# Side-chain recognition between a nanobody and a MoaD/ThiS family protein

The target is a MoaD/ThiS family protein from Moraxella: MPSTKTLEILYFASLAEQAGKDAETIRFDGDTLTELYQYLHNQYGFNLATNKLAVAINHEITHWQSTIHDGDTVAFVPPCGRRLNQWQIYIKAHPPLH

The starting binder is a nanobody, numbered sequentially along its chain: EVQLVESGGGLVQAGGSLRLSCAASGFTFSDYNTYWYRQAPGKEREWVAAILSWGLTYYADSVKGRFTISRDNSKNTVYLQMNSLKPEDTAVYYCNVFDLSGSGPLYDYWGQGTQVTVSS

The predicted pose of the binder on its target:
């Protein structure tokens, strides 16, 4: 059976500006961060160069081929924009769980 | 025209060290995020380490404190220094350059891999 996930999404810097929000909860059927980002890009028209984008699941920095699961918190963190070092700010505010 | 070539693998005793290299042609490493993955026989490919375009490095828990990813922009080469090697580190190691395009094709470049074998 397809598995629909409830995800919390956190946006920073230019992505938050383009989405018009800092966070949202969504229902999503895809399995990977790549699929999730493509879906959100199509919804909001993100124009960030993606080689400048870090990703985290449940406050732990990870890789783009990661699988997502129901209840995950996903963050998309660019280093550039009006606030340099956004990733460093995020990591200090949300230390990884063990 | 993008090409990634891994080298530096081999046979090493447990507790030993190896340095893997990933040399690039057709692009510049400092413009992209670069990852090391590994795949042992009969297992799924596992992420090992990352170095982001701006220099941030981070690691899978299984290798933290033993492996170090680095980049030499003058040689357009990314390295994986592997210390305190264990038999469970035995795998083919791949470098990967990933560029996620939200409006176009996903760019996902891989090398051919280099074998690392750690004997007890």
């Amino acid at each position: 059976m397809p598995s629909t996930k409830t995800l919390e999404i956190l946006y920073f810097a230019s992505l938050a500006e383009q989405a018009g929000k800092d966070a949202e909860t969504i229902r999503f059927d895809g399995d990977t961060l790549t699929e999730l980002y493509q879906y959100l890009h199509n919804q909001y028209g993100f124009n960030l160069a993606t080689n400048k984008l870090a990703v985290a699941i449940n406050h732990e920095i990870t890789h783009w081929q990661s699988t997502i699961h129901d209840g995950d918190t996903v963050a998309f963190v660019p280093p550039c924009g009006r606030r340099l070092n956004q990733w460093q700010i995020y990591i200090k505010a949300h230390p990884p769980l063990h | 025209e993008v090409q990634l070539v891994e080298s530096g693998g081999g046979l090493v005793q447990a507790g030993g060290s190896l340095r893997l290299s990933c040399a690039a042609s057709g692009f510049t490493f400092s413009d992209y995020n670069t990852y090391w993955y590994r795949q042992a026989p009969g297992k799924e490919r596992e992420w090992v380490a990352a170095i982001l375009s701006w220099g941030l490095t981070y690691y899978a828990d299984s290798v933290k404190g033993r492996f170090t990813i680095s980049r030499d922009n003058s040689k357009n080469t990314v390295y994986l220094q592997m210390n305190s090697l264990k038999p469970e580190d035995t795998a083919v190691y791949y470098c990967n350059v990933f560029d996620l395009s939200g409006s176009g094709p996903l760019y996902d470049y891989w090398g051919q891999g280099t074998q690392v074998t750690v004997s007890s």

Structures and outcomes here are all computed, so each verdict rests on a prediction and not on an assay.

Round 1. L52F is evaluated for its effect on binding, and the predicted call is unfavorable. Leu52, in the binder's CDR2, rests against the target's Ala54, whereas the phenylalanine variant cannot be placed reliably. A rigid ring may be too bulky here. The starting design stays.

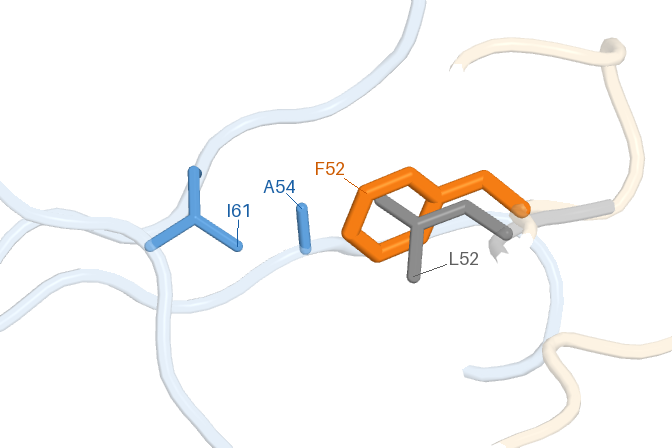
L52F beside the target's Ala54 and Ile61, with the old side chain gray, the new one orange and target residues blue. Only one of the repeated predictions is pictured each time, with dashes for its possible hydrogen bonds; some don't hold up in repeat predictions, and the text doesn't count them.

Round 2. If the binder is edited by D99L, it is predicted to bind more strongly. In CDR3, Asp99 hydrogen-bonds to the target's Thr50; leucine gives up that bond and lies against the target's Asn51. The binder's Ser53 and Phe98 gain packing, while its Leu100 loses some. An uncharged side chain may be easier to bury here than a carboxylate. The swap is kept.

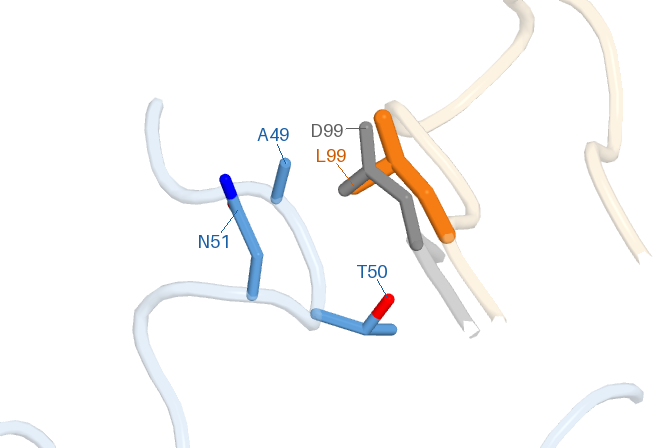
D99L with the target's Ala49, Thr50 and Asn51.

Round 3. Versus the best design so far, the variant with D31E, L52R and S103G is predicted to bind far worse. Beforehand, the backbone of Asp31 in CDR1 bonds to the target's Asn51, Leu52 meets the target's Ala54, and Ser103 in CDR3 only grazes the surface. The variant has no dependable placement. Arginine at a nonpolar contact is a plausible cause, but its effect is not isolated. All three are dropped.

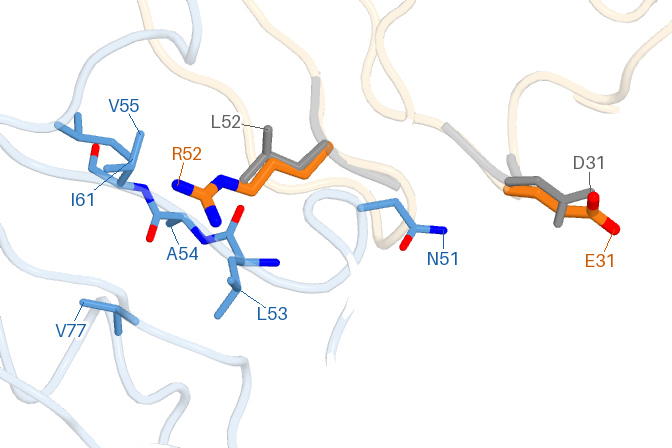
L52R and D31E laid onto the earlier pose, near the target's Asn51, Leu53, Ala54, Val55, Ile61 and Val77.

Round 4. L100I in the binder's CDR3 is expected to lower affinity. Isoleucine retains leucine's backbone hydrogen bonds with the target's Thr50 and adds packing against Thr34, Gln38 and Thr50. However, the binder's Ser53 and Phe98 lose the contacts gained in round 2. Branching close to the backbone may unsettle the surrounding fit, and leucine stays.

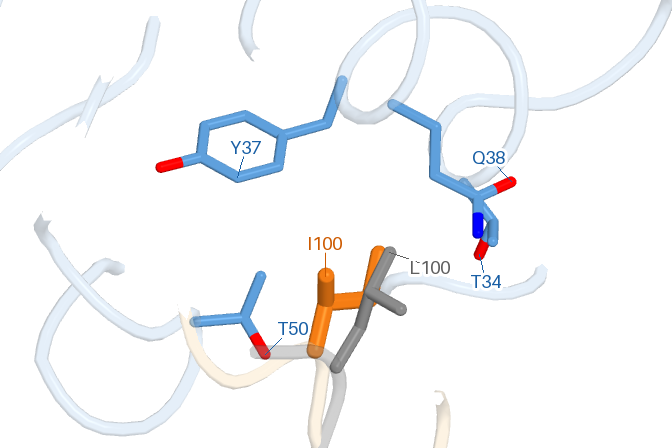
L100I among the target's Thr34, Tyr37, Gln38 and Thr50.

Round 5. With L52P, Y58D and F98M together, predicted binding falls steeply. The swaps alter three contacts: Leu52 with the target's Ala54, Tyr58 in CDR2 with its Ile61 and Thr62, and Phe98 with its Thr34, Thr50 and Trp64. The new complex is too uncertain to read. Losing two rings and constraining the backbone with proline could all contribute. None is kept.

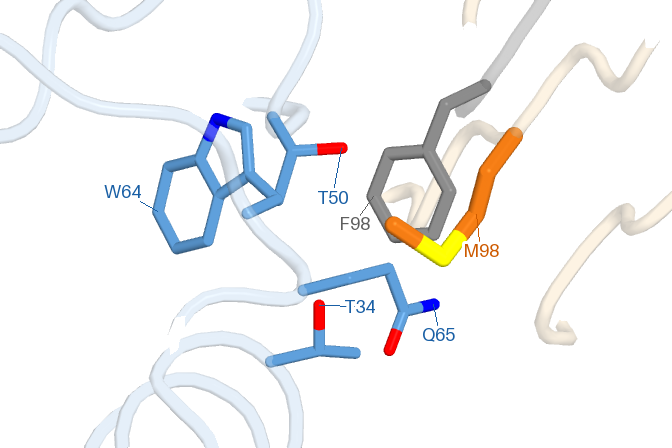
F98M with the target's Thr34, Thr50, Trp64 and Gln65.

Round 6. The combination of Y58S, G102N and D108N helps predicted binding, and the pose shifts. Ser58 trades tyrosine's bond to the backbone of the target's Thr62 for one to that of Ile61. In CDR3, where Gly102 hardly reaches the target, asparagine lies against its His41 and hydrogen-bonds to His41 and the Leu48 backbone. Asn108 gives up aspartate's bond to the target's Gln65. The binder's Tyr32 and Asn33 also make new contacts along target residues 51 to 53. The added polar contacts may explain the gain, but no swap can be credited alone. All three carry forward.

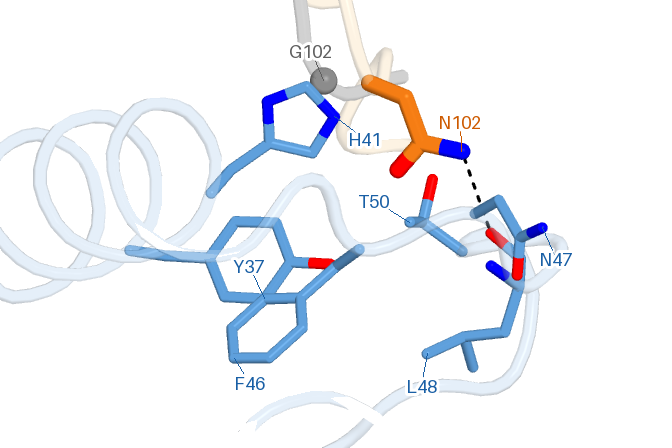
G102N amid the target's Tyr37, His41, Phe46, Asn47, Leu48 and Thr50.

Round 7. For S103D, the predicted call is roughly neutral. Serine only brushes the target's His41, while aspartate forms a hydrogen bond to it. At the edge of an interface, such a bond may do little more than replace one with water. Ser103 remains.

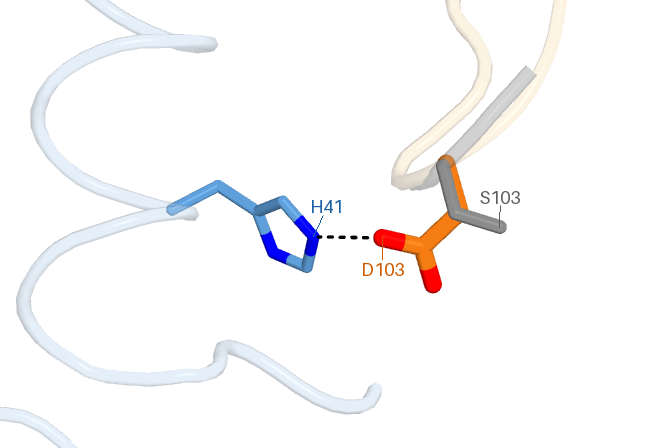
S103D next to the target's His41.

Round 8. Edited by D31P, F98L and L100R, the binder is expected to bind less strongly. Pro31 lacks the backbone bond to the target's Asn51, and residue 98 moves from the target's Trp64 to Asn51. Leu100 sits against the target's Thr34, Tyr37, Thr50 and Trp64, but arginine makes only glancing contact with Ala49 and Asn51. CDR3 appears to lose its hydrophobic seat, although the blame cannot be divided. The set is discarded.

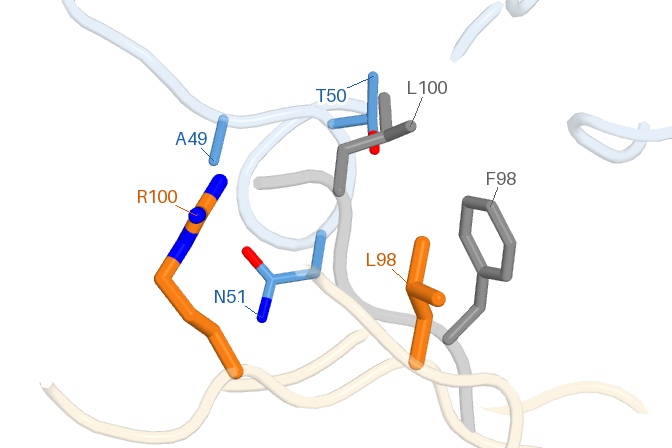
L100R and F98L near the target's Ala49, Thr50 and Asn51, with the old binder laid onto the new pose.

Round 9. Against the best design so far, D31L with S53D and F98L is modelled as binding far worse. Residue 31 exchanges its backbone bond to the target's Asn51 for contact with Lys52. Residue 53 in CDR2 still meets that lysine, without forming a salt bridge, and residue 98 still meets the target's Trp64. The binder's Asn33, Trp54 and Asn102 each lose a contact, suggesting a widespread loosening with no single identifiable cause. The swaps are dropped.

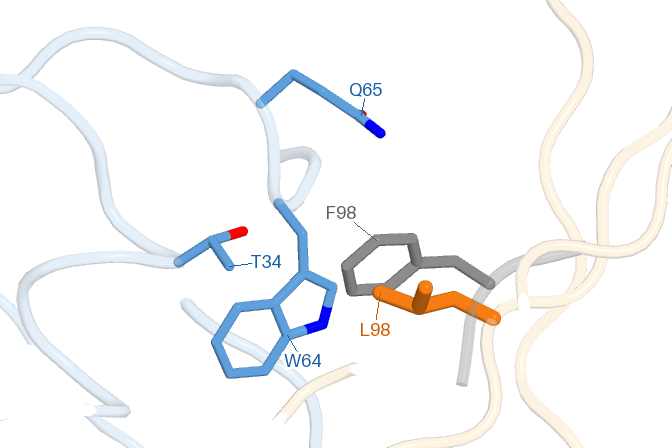
F98L with the target's Thr34, Trp64 and Gln65.

Round 10. Y35T is expected to lower affinity sharply. Tyr35, in CDR1, lies against the target's His63, whereas threonine holds no lasting contact, and the bonds and packing around the binder's Asn33 rearrange. The tyrosine ring probably supplies a reach and a broad face that a short side chain cannot. Tyr35 stays.

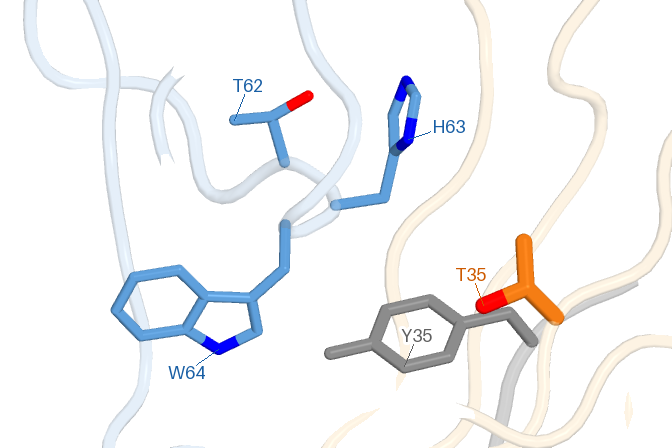
Y35T facing the target's Thr62, His63 and Trp64.

Round 11. When Y35L, L56F and S101T are combined, predicted binding goes far down, and the binder has no trustworthy position. Before the swaps, Tyr35 meets the target's His63, Leu56 in CDR2 meets its Ile61 and Gln88, and Ser101 in CDR3 is peripheral. Loss of the Tyr35 ring would fit round 10, though the other swaps may contribute. None is retained.

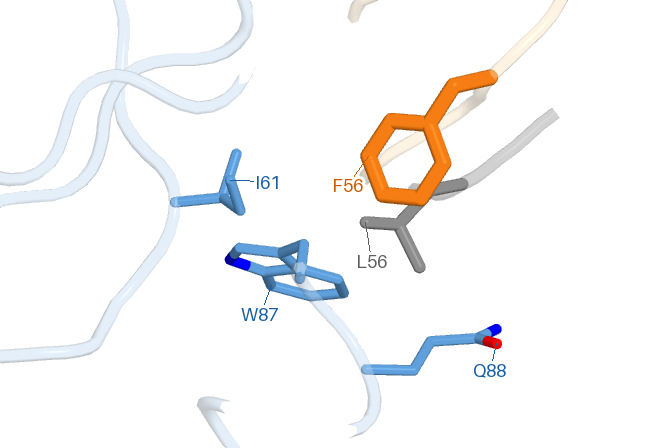
L56F beside the target's Ile61, Trp87 and Gln88.

Round 12. The L52V, S53E and S58L change hurts predicted binding severely. Leu52 spans the target's Ala54 and Ile61, Ser53 touches its Lys52, and Ser58 bonds to its Ile61 backbone. Valine shortens the first side chain, glutamate adds charge and leucine cannot make serine's bond. With the resulting complex unresolved, these remain possible reasons only. The set is dropped.

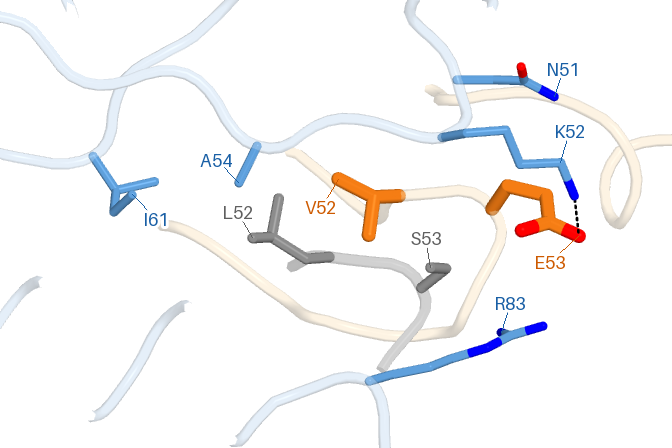
S53E and L52V near the target's Asn51, Lys52, Ala54, Ile61 and Arg83.

Round 13. Evaluated together, L52V, S53W and L100T receive a strongly unfavorable prediction. Val52 scarcely reaches the target's Ala54 and Ile61, and Thr100 bonds to the target's Thr50 but loses leucine's packing. Trp53 adds a bond to the backbone of the target's Lys52 and touches its Pro79, while the binder's Trp54 leaves Pro78 and Pro79. The new contacts apparently cannot repay the lost hydrophobic ones. None carries forward.

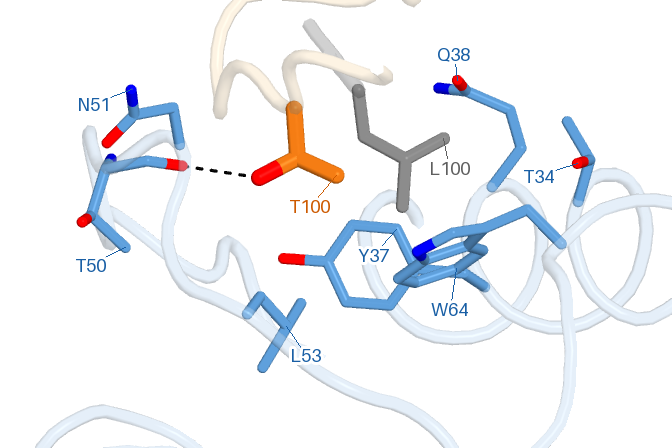
L100T with the target's Thr34, Tyr37, Gln38, Thr50, Asn51, Leu53 and Trp64.

Round 14. Given L99T, the binder is predicted to hold the target more strongly. Threonine preserves leucine's contact with the target's Asn51 and adds a hydrogen bond to the Thr50 backbone, while the binder's Leu56 gains contact with the target's Trp87. Threonine seems to combine the bonding of the original aspartate with the packing of leucine, without a charge. The swap is kept.

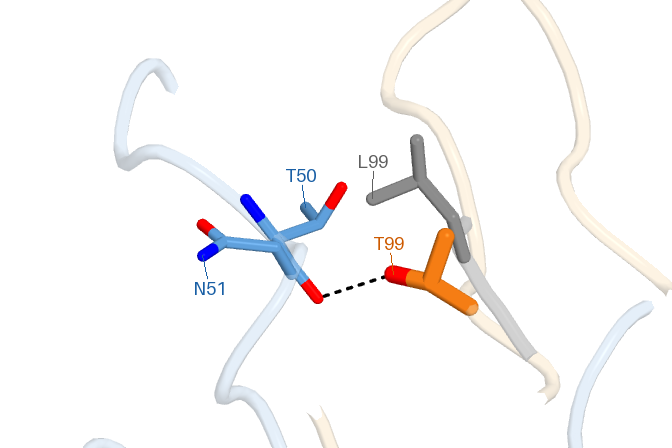
L99T against the target's Thr50 and Asn51.

Round 15. Relative to the best design so far, Y35R with T99S and S101D is computed to bind far worse. The swaps remove the ring facing the target's His63, take a methyl group from the residue at its Thr50 and Asn51, and add a charge at the rim. No credible complex emerges. Replacing Tyr35 is again a suspect, but serine at 99 cannot be judged separately. All are dropped.

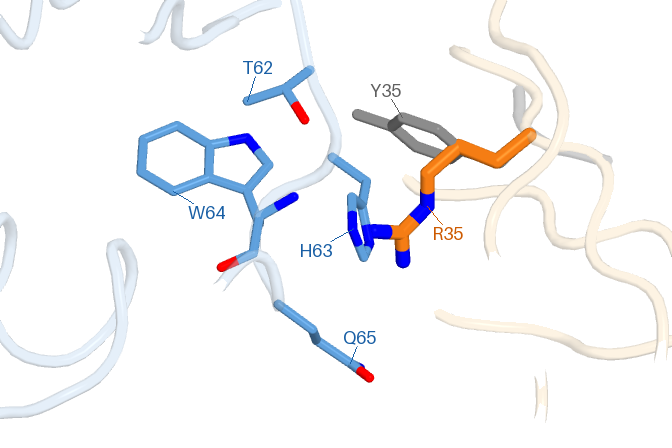
Y35R laid onto the earlier pose, near the target's Thr62, His63, Trp64 and Gln65.

Round 16. L100S is expected to reduce affinity greatly. Serine adds hydrogen bonds with the target's Thr50 but gives up leucine's packing against its Thr34, Tyr37 and Trp64. The binder's Thr99 and Asn102 each lose a hydrogen bond too. This site appears to need nonpolar bulk and, given round 4, leucine's particular shape. Leu100 stays.

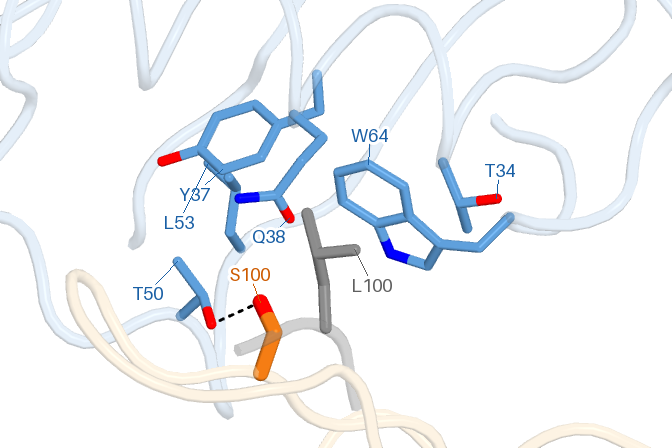
L100S among the target's Thr34, Tyr37, Gln38, Thr50, Leu53 and Trp64.

Round 17. With Y32F, predicted binding stays about where it is. Either ring at this CDR1 position rests on the target's Asn51, so the tyrosine hydroxyl seems dispensable. Tyr32 is retained.

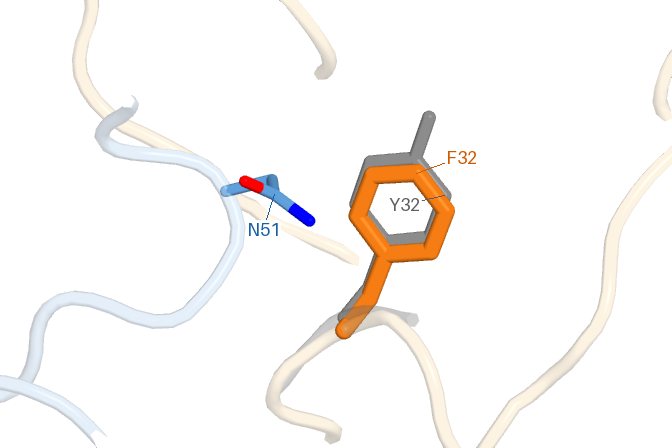
Y32F next to the target's Asn51.

Round 18. The S58M change hurts predicted binding badly. Methionine still touches the target's Ile61 but cannot make serine's bond to its backbone. The binder's Trp47 and Leu56 also lose contact with the target's Thr62 and Gln88, respectively. Both serine and the original tyrosine bond to the target's backbone, so a hydroxyl may matter here. Ser58 stays.

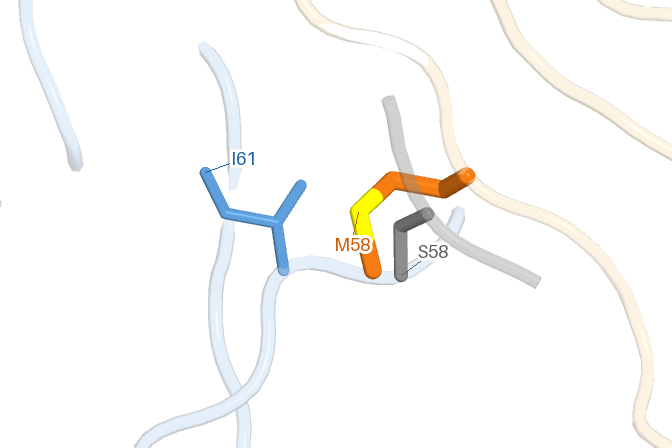
S58M beside the target's Ile61.

The best design overall comes from round 14. It carries Y58S, D99T, G102N and D108N, and is predicted, with a confidently modelled interface, to bind far better than the start.

Its sequence is: EVQLVESGGGLVQAGGSLRLSCAASGFTFSDYNTYWYRQAPGKEREWVAAILSWGLTSYADSVKGRFTISRDNSKNTVYLQMNSLKPEDTAVYYCNVFTLSNSGPLYNYWGQGTQVTVSS

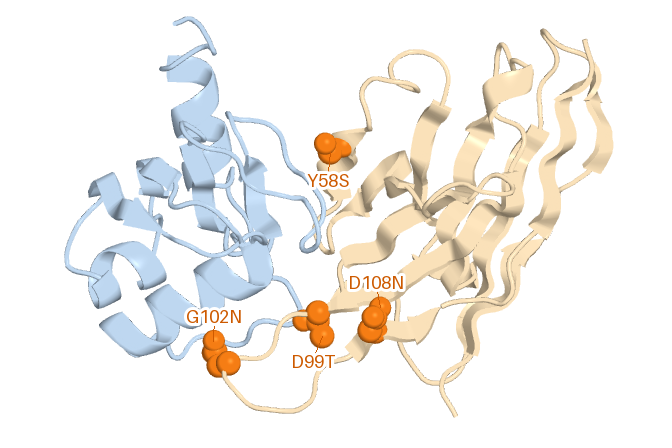
The whole final complex, with the target pale blue, the binder pale orange and the side chains that differ from the start as orange spheres.

The predictions favor a binder with well-fitted nonpolar contacts supported by uncharged hydrogen bonds, often to the target's backbone. The clearest preferences are Tyr35 against the target's His63, Leu100 against its Thr34, Tyr37 and Trp64, Thr99 at its Thr50 and Asn51, and a hydroxyl at 58, with serine bonding to its Ile61 backbone. Leucine also seems to suit position 52, over the target's Ala54 and Ile61.

Asn102 at the target's His41 and Phe98 at its Trp64 belong to the favored interface, though neither is tested alone. The binder's Trp54, against the target's Val77 to Pro79, and its framework Tyr37 and Trp47, around His63, are never varied. Binder positions 32 and 103 tolerate the one swap tried alone at each.

The predictions argue against shrinking binder residues 35 or 100, branching 100 near the backbone, placing a ring at 52 or methionine at 58, and keeping aspartate at 99. They also discourage trading a snug hydrophobic contact for extra hydrogen bonds.